Designing a Minibinder for a DjlA N-Terminal Domain-Containing Protein

The target was a co-chaperone DjlA N-terminal domain-containing protein from Chitinophagaceae, possibly just one domain of it. The site was a mostly helical surface, mixing hydrophobic and charged side chains, with an adjoining loop.

The target sequence was: MMYNTYIDTADKAVCHLFLHCCFRDGNFSEAEIDSVSAKFVTLGLQKDLNFKDELVHYRSYKDTIADERQYIQDLISQINPTSELAVYSYCLELGLSDEALEFGEEELLKTIGTVLKIDATEQEIARKIFLQRQLVAANKFF

The starting binder, 78 residues long, was: SEAEKKLRRYLQLTLDAARRDGQTKEQIIKTITLFLASEKEIDKEFALSVGKKFFKENGIDVSDEEVDELYDKFRKLQ

Modelled complex:
Amino acid sequence: MMYNTYIDTADKAVCHLFLHCCFRDGNFSEAEIDSVSAKFVTLGLQKDLNFKDELVHYRSYKDTIADERQYIQDLISQINPTSELAVYSYCLELGLSDEALEFGEEELLKTIGTVLKIDATEQEIARKIFLQRQLVAANKFF
Amino acid sequence: SEAEKKLRRYLQLTLDAARRDGQTKEQIIKTITLFLASEKEIDKEFALSVGKKFFKENGIDVSDEEVDELYDKFRKLQ
Repeated sequence: MMYNTYIDTADKAVCHLFLHCCFRDGNFSEAEIDSVSAKFVTLGLQKDLNFKDELVHYRSYKDTIADERQYIQDLISQINPTSELAVYSYCLELGLSDEALEFGEEELLKTIGTVLKIDATEQEIARKIFLQRQLVAANKFF
Repeated sequence: SEAEKKLRRYLQLTLDAARRDGQTKEQIIKTITLFLASEKEIDKEFALSVGKKFFKENGIDVSDEEVDELYDKFRKLQ
């Protein structure tokens, strides 16, 4: 089953990019699904989509993805982002906020950054912004 | 200018992310000012000029003096 048959809107493409960031190397245990669903709510990523319905569709094709770079390219083309760095920043926050997803995530983030045409300096800026927000939230400097 | 446009883009990413975190106005001012102070390659007067304009344009009510003081505090912590 080809992902391009189902993913026919920008909102679906964004959702599935984020599902891939969370579940590419993860498992589909109830605990993991609940954890990721809570992250989507916290970050406002669900919009009008049903998280569990989209996860079922992602699971139906995940193991048939032959060329991950082409898959990401197809999603990003469908998204047609107005801010490539914003999309990258969400992917980074999803990867860094869940230690269970750290293995392999650096290579995935590099692929996403390449497809979005974001250089290494801008990728580091996104990481810096995330870490500094965590410092302020923790009241580290106050 | 290209440098100002680039810095403003980073400030906008910072603001959007801070708002998603549910940061208060005071936390947002700290987060943006911390970013400005951490950019070693950016001249202080330039960073503060862009930052103060950015706060005003986004309706973030903070005095120039408060921004100056916070910037200097954060710079010392670097």

All structures here were modeled, so every effect on binding is a prediction rather than a measurement. Each step mutated the best design so far, called the reference, and was compared with it.

We begin with L70I, in the binder's fourth helix, where leucine only grazed the target's Phe142. Predicted binding was unchanged, and the reference stayed. Isoleucine made no lasting contact, suggesting that this peripheral position contributed little.

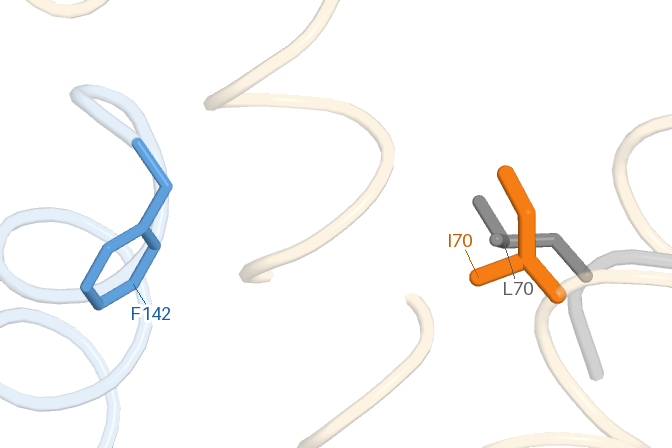
L70I near the target's Phe142, with the old side chain gray, the new one orange and target residues blue. These views use one predicted model apiece and draw its polar contacts as dashes; some don't hold up in repeat predictions, and the text doesn't count them.

Step two combined R9M and F35H. Arg9, in the binder's first helix, had formed a salt bridge with the target's Glu122, while Phe35, in the second, lay against the target's Ile125, Lys128 and Ile129. The predicted effect was strongly negative, and the pair was dropped. No reliable binding pose emerged. Methionine cannot form a salt bridge, and histidine is a polar partner for isoleucines, so either could have been responsible.

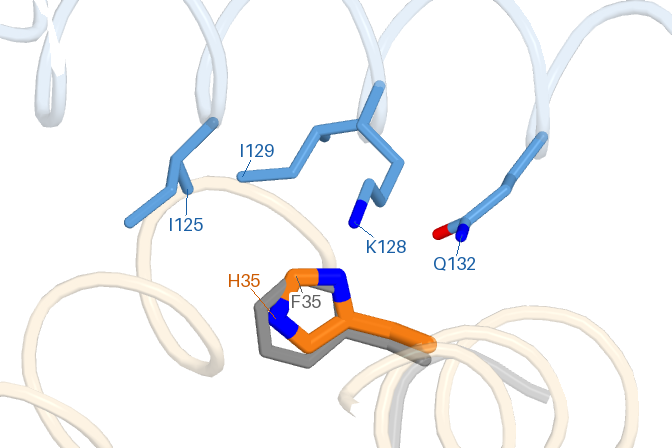
F35H beside the target's Ile125, Lys128, Ile129 and Gln132.

Next came E39M, at a binder loop glutamate that paired with the target's Lys128. Predicted binding stayed about the same, so the mutation was not kept. Methionine settled against the target's Ile125, and that hydrophobic contact may have offset the lost salt bridge.

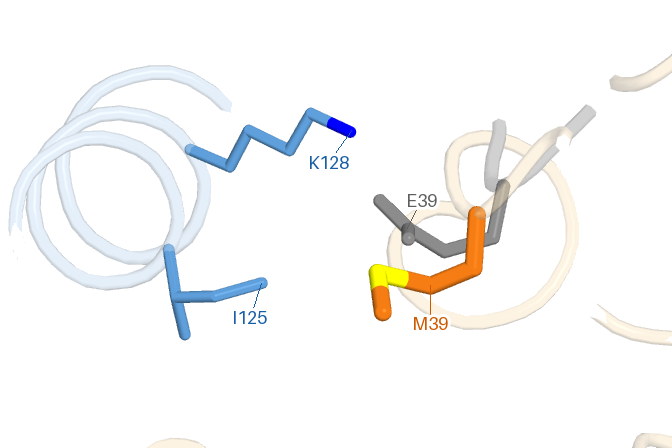
E39M with the target's Ile125 and Lys128.

Step four was R20I, in the first helix. The arginine had packed against and hydrogen-bonded to the target's Tyr90 and formed a salt bridge with Glu93, though it also sat near the like-charged Arg133. This mutation was predicted to diminish binding sharply and was discarded. The binder could not be placed with confidence, plausibly because short, nonpolar isoleucine could supply neither polar interaction.

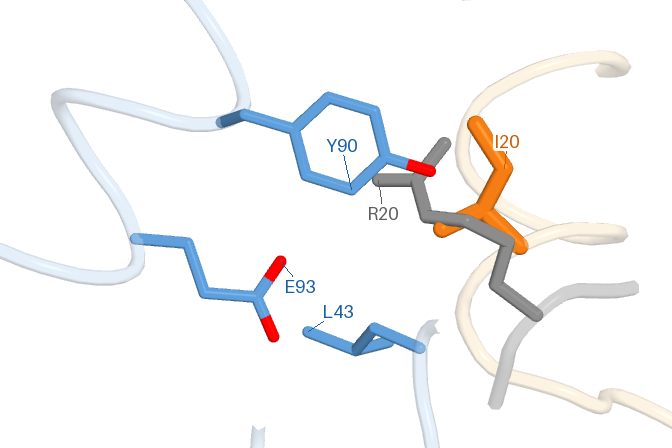
R20I near the target's Leu43, Tyr90 and Glu93.

In step five, L34Q replaced a second-helix leucine that rested on the target's Gln132 and Phe141. Predicted binding was reduced, and the reference stood. With no trustworthy pose to inspect, we can only infer that a polar amide suited this spot less well than a hydrophobic side chain.

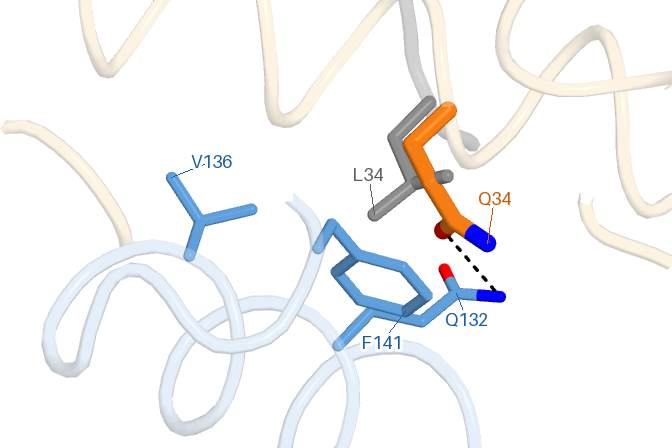
L34Q among the target's Gln132, Val136 and Phe141.

Step six, L34Y, exchanged the same leucine, with its contacts to Gln132 and Phe141, for an aromatic ring. The predicted effect was strongly negative, and leucine stayed. Again the pose was uncertain. Tyrosine is bulkier and carries a hydroxyl, so the two substitutions together suggested a preference for a medium-sized, nonpolar side chain.

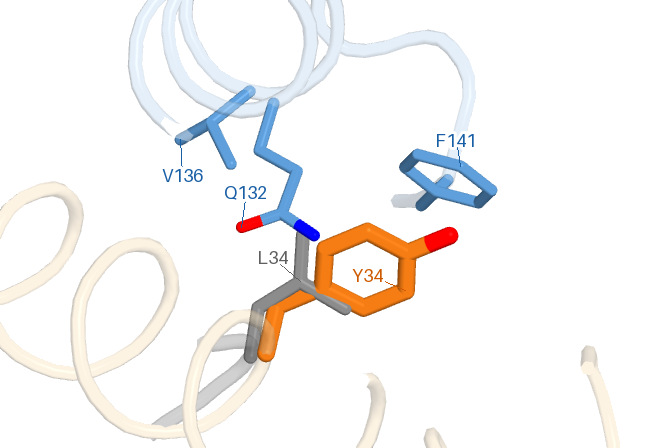
L34Y among the target's Gln132, Val136 and Phe141.

Step seven paired Y10W with L77S. The binder's Tyr10, in the first helix, had nestled against the target's Leu85 and Ile125, and its Leu77, in the fourth, against Phe141. Predicted binding was greatly reduced, so neither was retained. The model offered no dependable arrangement. Tryptophan may have crowded its site, or serine may have given up useful hydrophobic contact, but the two effects could not be separated.

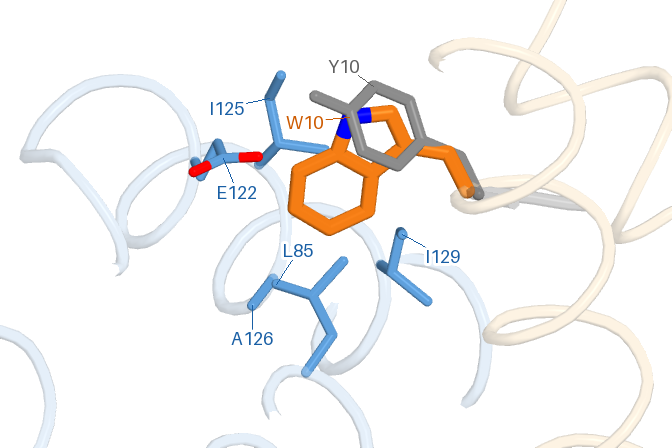
Y10W with the target's Leu85, Glu122, Ile125, Ala126 and Ile129.

Step eight was A18S, at a first-helix alanine that just brushed the target's Arg133. The mutation was predicted to boost binding, and this design became the reference. Serine likewise hardly reached Arg133. Elsewhere, the binder's Tyr10 gained packing against Glu122, while its Leu34 lost touch with Phe141. The binder may have shifted a little, but the contacts did not clearly explain the gain.

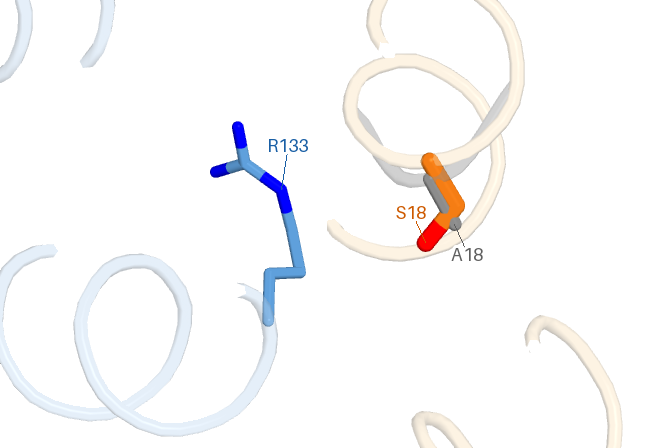
A18S beside the target's Arg133.

On that background, step nine introduced Y10F and L34S. The binder's Tyr10 now lay against the target's Leu85, Glu122 and Ile125 and hydrogen-bonded to Glu122, while its Leu34 leaned on Gln132. The pair was predicted to diminish binding severely and was set aside. No convincing pose was found. Phenylalanine lacks the hydrogen-bonding hydroxyl, and serine removes most of leucine's packing surface, so the cost could have come from either or both.

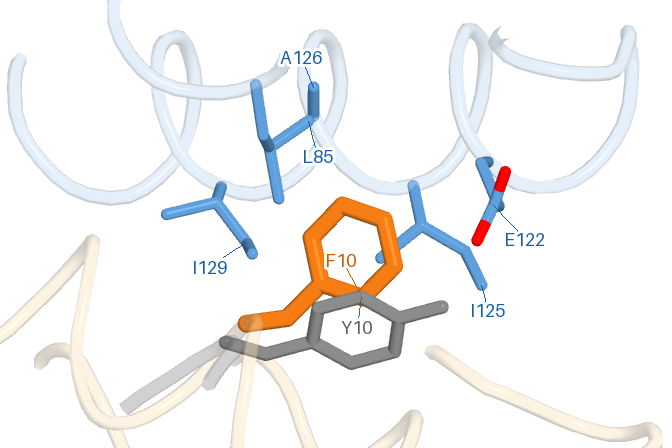
Y10F with the target's Leu85, Glu122, Ile125, Ala126 and Ile129.

Step ten, Y10N, changed only that tyrosine, with its packing on Leu85, Glu122 and Ile125 and its hydrogen bond to Glu122. The predicted effect was heavily negative, and tyrosine remained. The complex could not be modeled reliably. Asparagine can donate hydrogen bonds, but it probably lacked both the reach and the broad hydrophobic face of the ring.

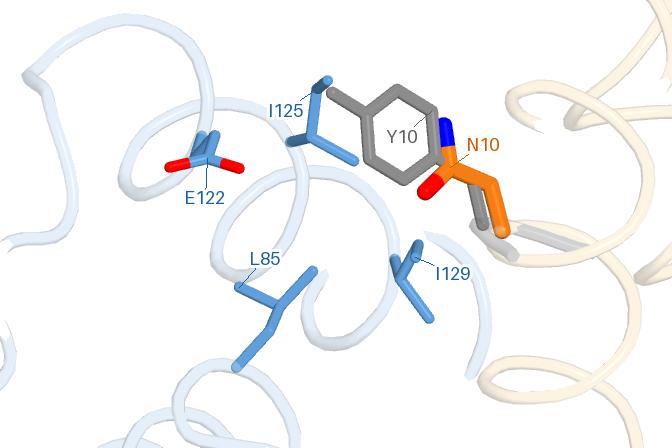
Y10N with the target's Leu85, Glu122, Ile125 and Ile129.

In step eleven, A17G removed a first-helix methyl group that had pressed against the target's Arg133. Predicted binding was improved, and Gly17 joined Ser18 in the new reference. The glycine backbone hydrogen-bonded to Arg133, the binder's Gln23 hydrogen-bonded to that arginine's backbone, and the binder's Leu34 and Phe74 both picked up contact with Phe141. Glycine usually destabilizes a helix, but here the extra room apparently allowed a closer approach.

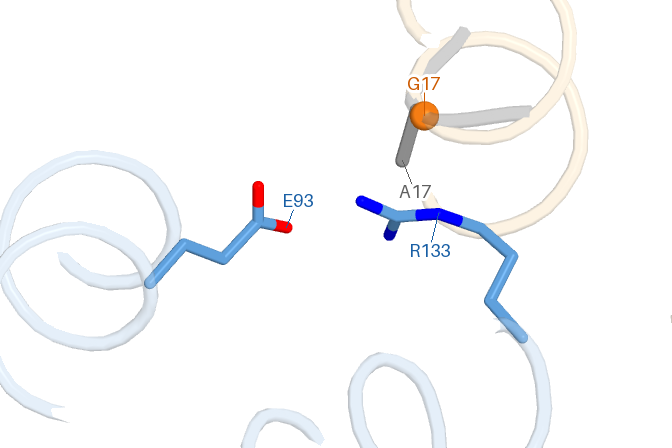
A17G near the target's Glu93 and Arg133.

Step twelve was L13E, also in the first helix, where leucine touched the target's Leu85, Ala86, Ser89 and Ile129. The predicted effect was neutral, and the reference was kept. Glutamate still packed against Leu85, Ser89 and Ile129 and added a hydrogen bond to Ser89, but it brought negative charge close to the target's Glu93. These gains and costs may have canceled.

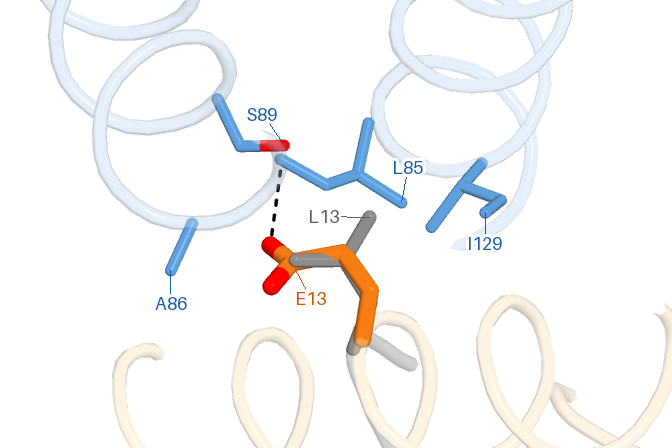
L13E among the target's Leu85, Ala86, Ser89 and Ile129.

Step thirteen tried R20F. In this reference, the binder's Arg20 lay against the target's Leu43 and Tyr90 and kept its salt bridge to Glu93, still close to Arg133. Predicted binding was much reduced, and the mutation was rejected. Its pose remained unresolved. A ring might have packed with the leucine and tyrosine, but it had no charge to offer Glu93.

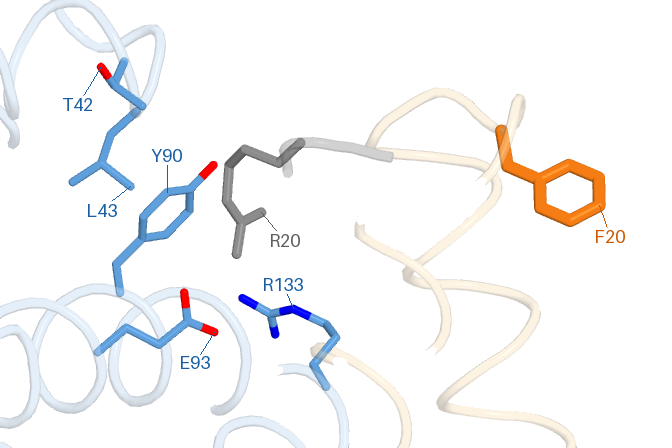
R20F laid onto the earlier design's pose, with the target's Thr42, Leu43, Tyr90, Glu93 and Arg133.

Step fourteen, R20L, put an aliphatic side chain in place of the same arginine, which touched Leu43, Tyr90 and Glu93. It was predicted to diminish binding drastically, so arginine stayed. Once more there was no credible pose. Isoleucine, phenylalanine and leucine differ in shape but all lack charge, which pointed to the salt bridge as worth more than any relief from repulsion by the target's Arg133.

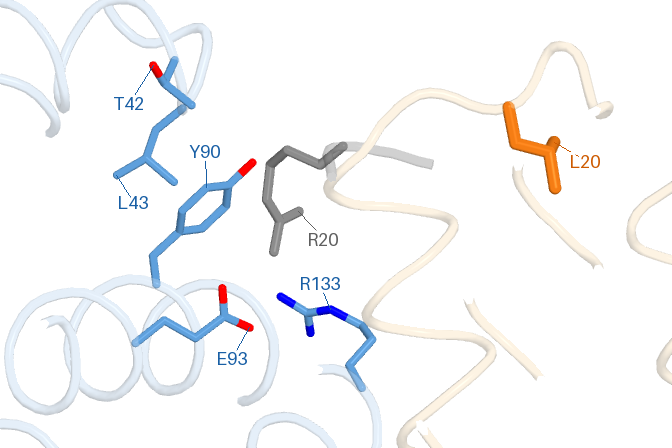
R20L laid onto the earlier design's pose, with the target's Thr42, Leu43, Tyr90, Glu93 and Arg133.

Step fifteen combined K30F and F74R. The binder's Lys30, in the second helix, had stretched across the target's Val136 and Phe142, and its Phe74, in the fourth, met Phe141 and Phe142. The predicted effect was positive, and both mutations entered the reference. Phe30 packed against Val136 and Phe142, whereas Arg74 had no persistent target contact. The binder's Gln23 lost its hydrogen bond to Arg133, and its Leu77 lost contact with Phe141. A ring plausibly suited this hydrophobic patch better than lysine, though neither mutation was tested alone.

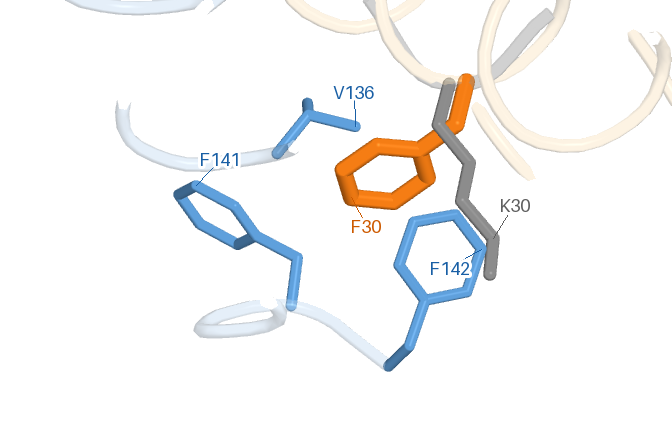
K30F near the target's Val136, Phe141 and Phe142.

Step sixteen, F30G, removed that ring from its place against Val136 and Phe142. Predicted binding was reduced, and phenylalanine was retained. Glycine scarcely reached Phe142, and the binder's Phe35 lost its packing against Lys128. This supported a role for bulk at position 30, although glycine may also have loosened the helix.

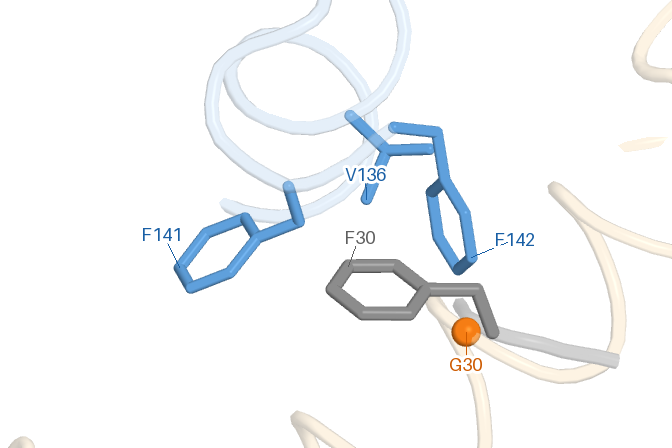
F30G near the target's Val136, Phe141 and Phe142.

The best design overall was therefore the one from step fifteen, carrying A17G, A18S, K30F and F74R. Its predicted binding was greatly improved over the start, and its interface was modeled with confidence.

Its sequence was: SEAEKKLRRYLQLTLDGSRRDGQTKEQIIFTITLFLASEKEIDKEFALSVGKKFFKENGIDVSDEEVDELYDKRRKLQ

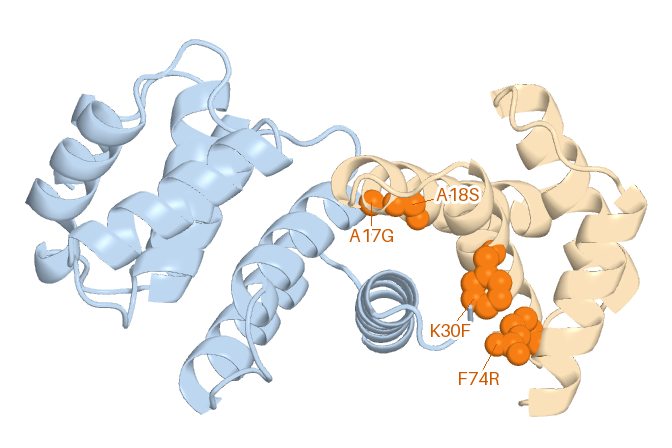
The final complex, with the target pale blue, the binder pale orange and side chains that differ from the start as orange spheres.

So what does this target want? The predictions favored an interface carried by the binder's first two helices. In the first, they favored arginine at position 20, facing the target's Tyr90 and Glu93, and tyrosine at 10, covering Leu85 and Ile125 while hydrogen-bonding to Glu122. Near the target's Arg133, they preferred glycine at 17 and serine at 18, the latter for unclear reasons. The binder's Arg9 and Asp21 kept salt bridges to Glu122 and Arg133, though neither was tested alone.

In the second helix, the predictions favored a large hydrophobic residue at 30, against the target's Val136 and Phe142, and leucine at 34, against Gln132. The binder's Phe35 covered Ile125, Lys128 and Ile129, but it was only ever changed alongside Arg9. Positions 13, 39 and 70 each tolerated the substitution tried. What the predictions argued against was a hydrophobic replacement at 20, a small polar residue at 10, a polar or bulky one at 34, and stripping away the side chain at 30.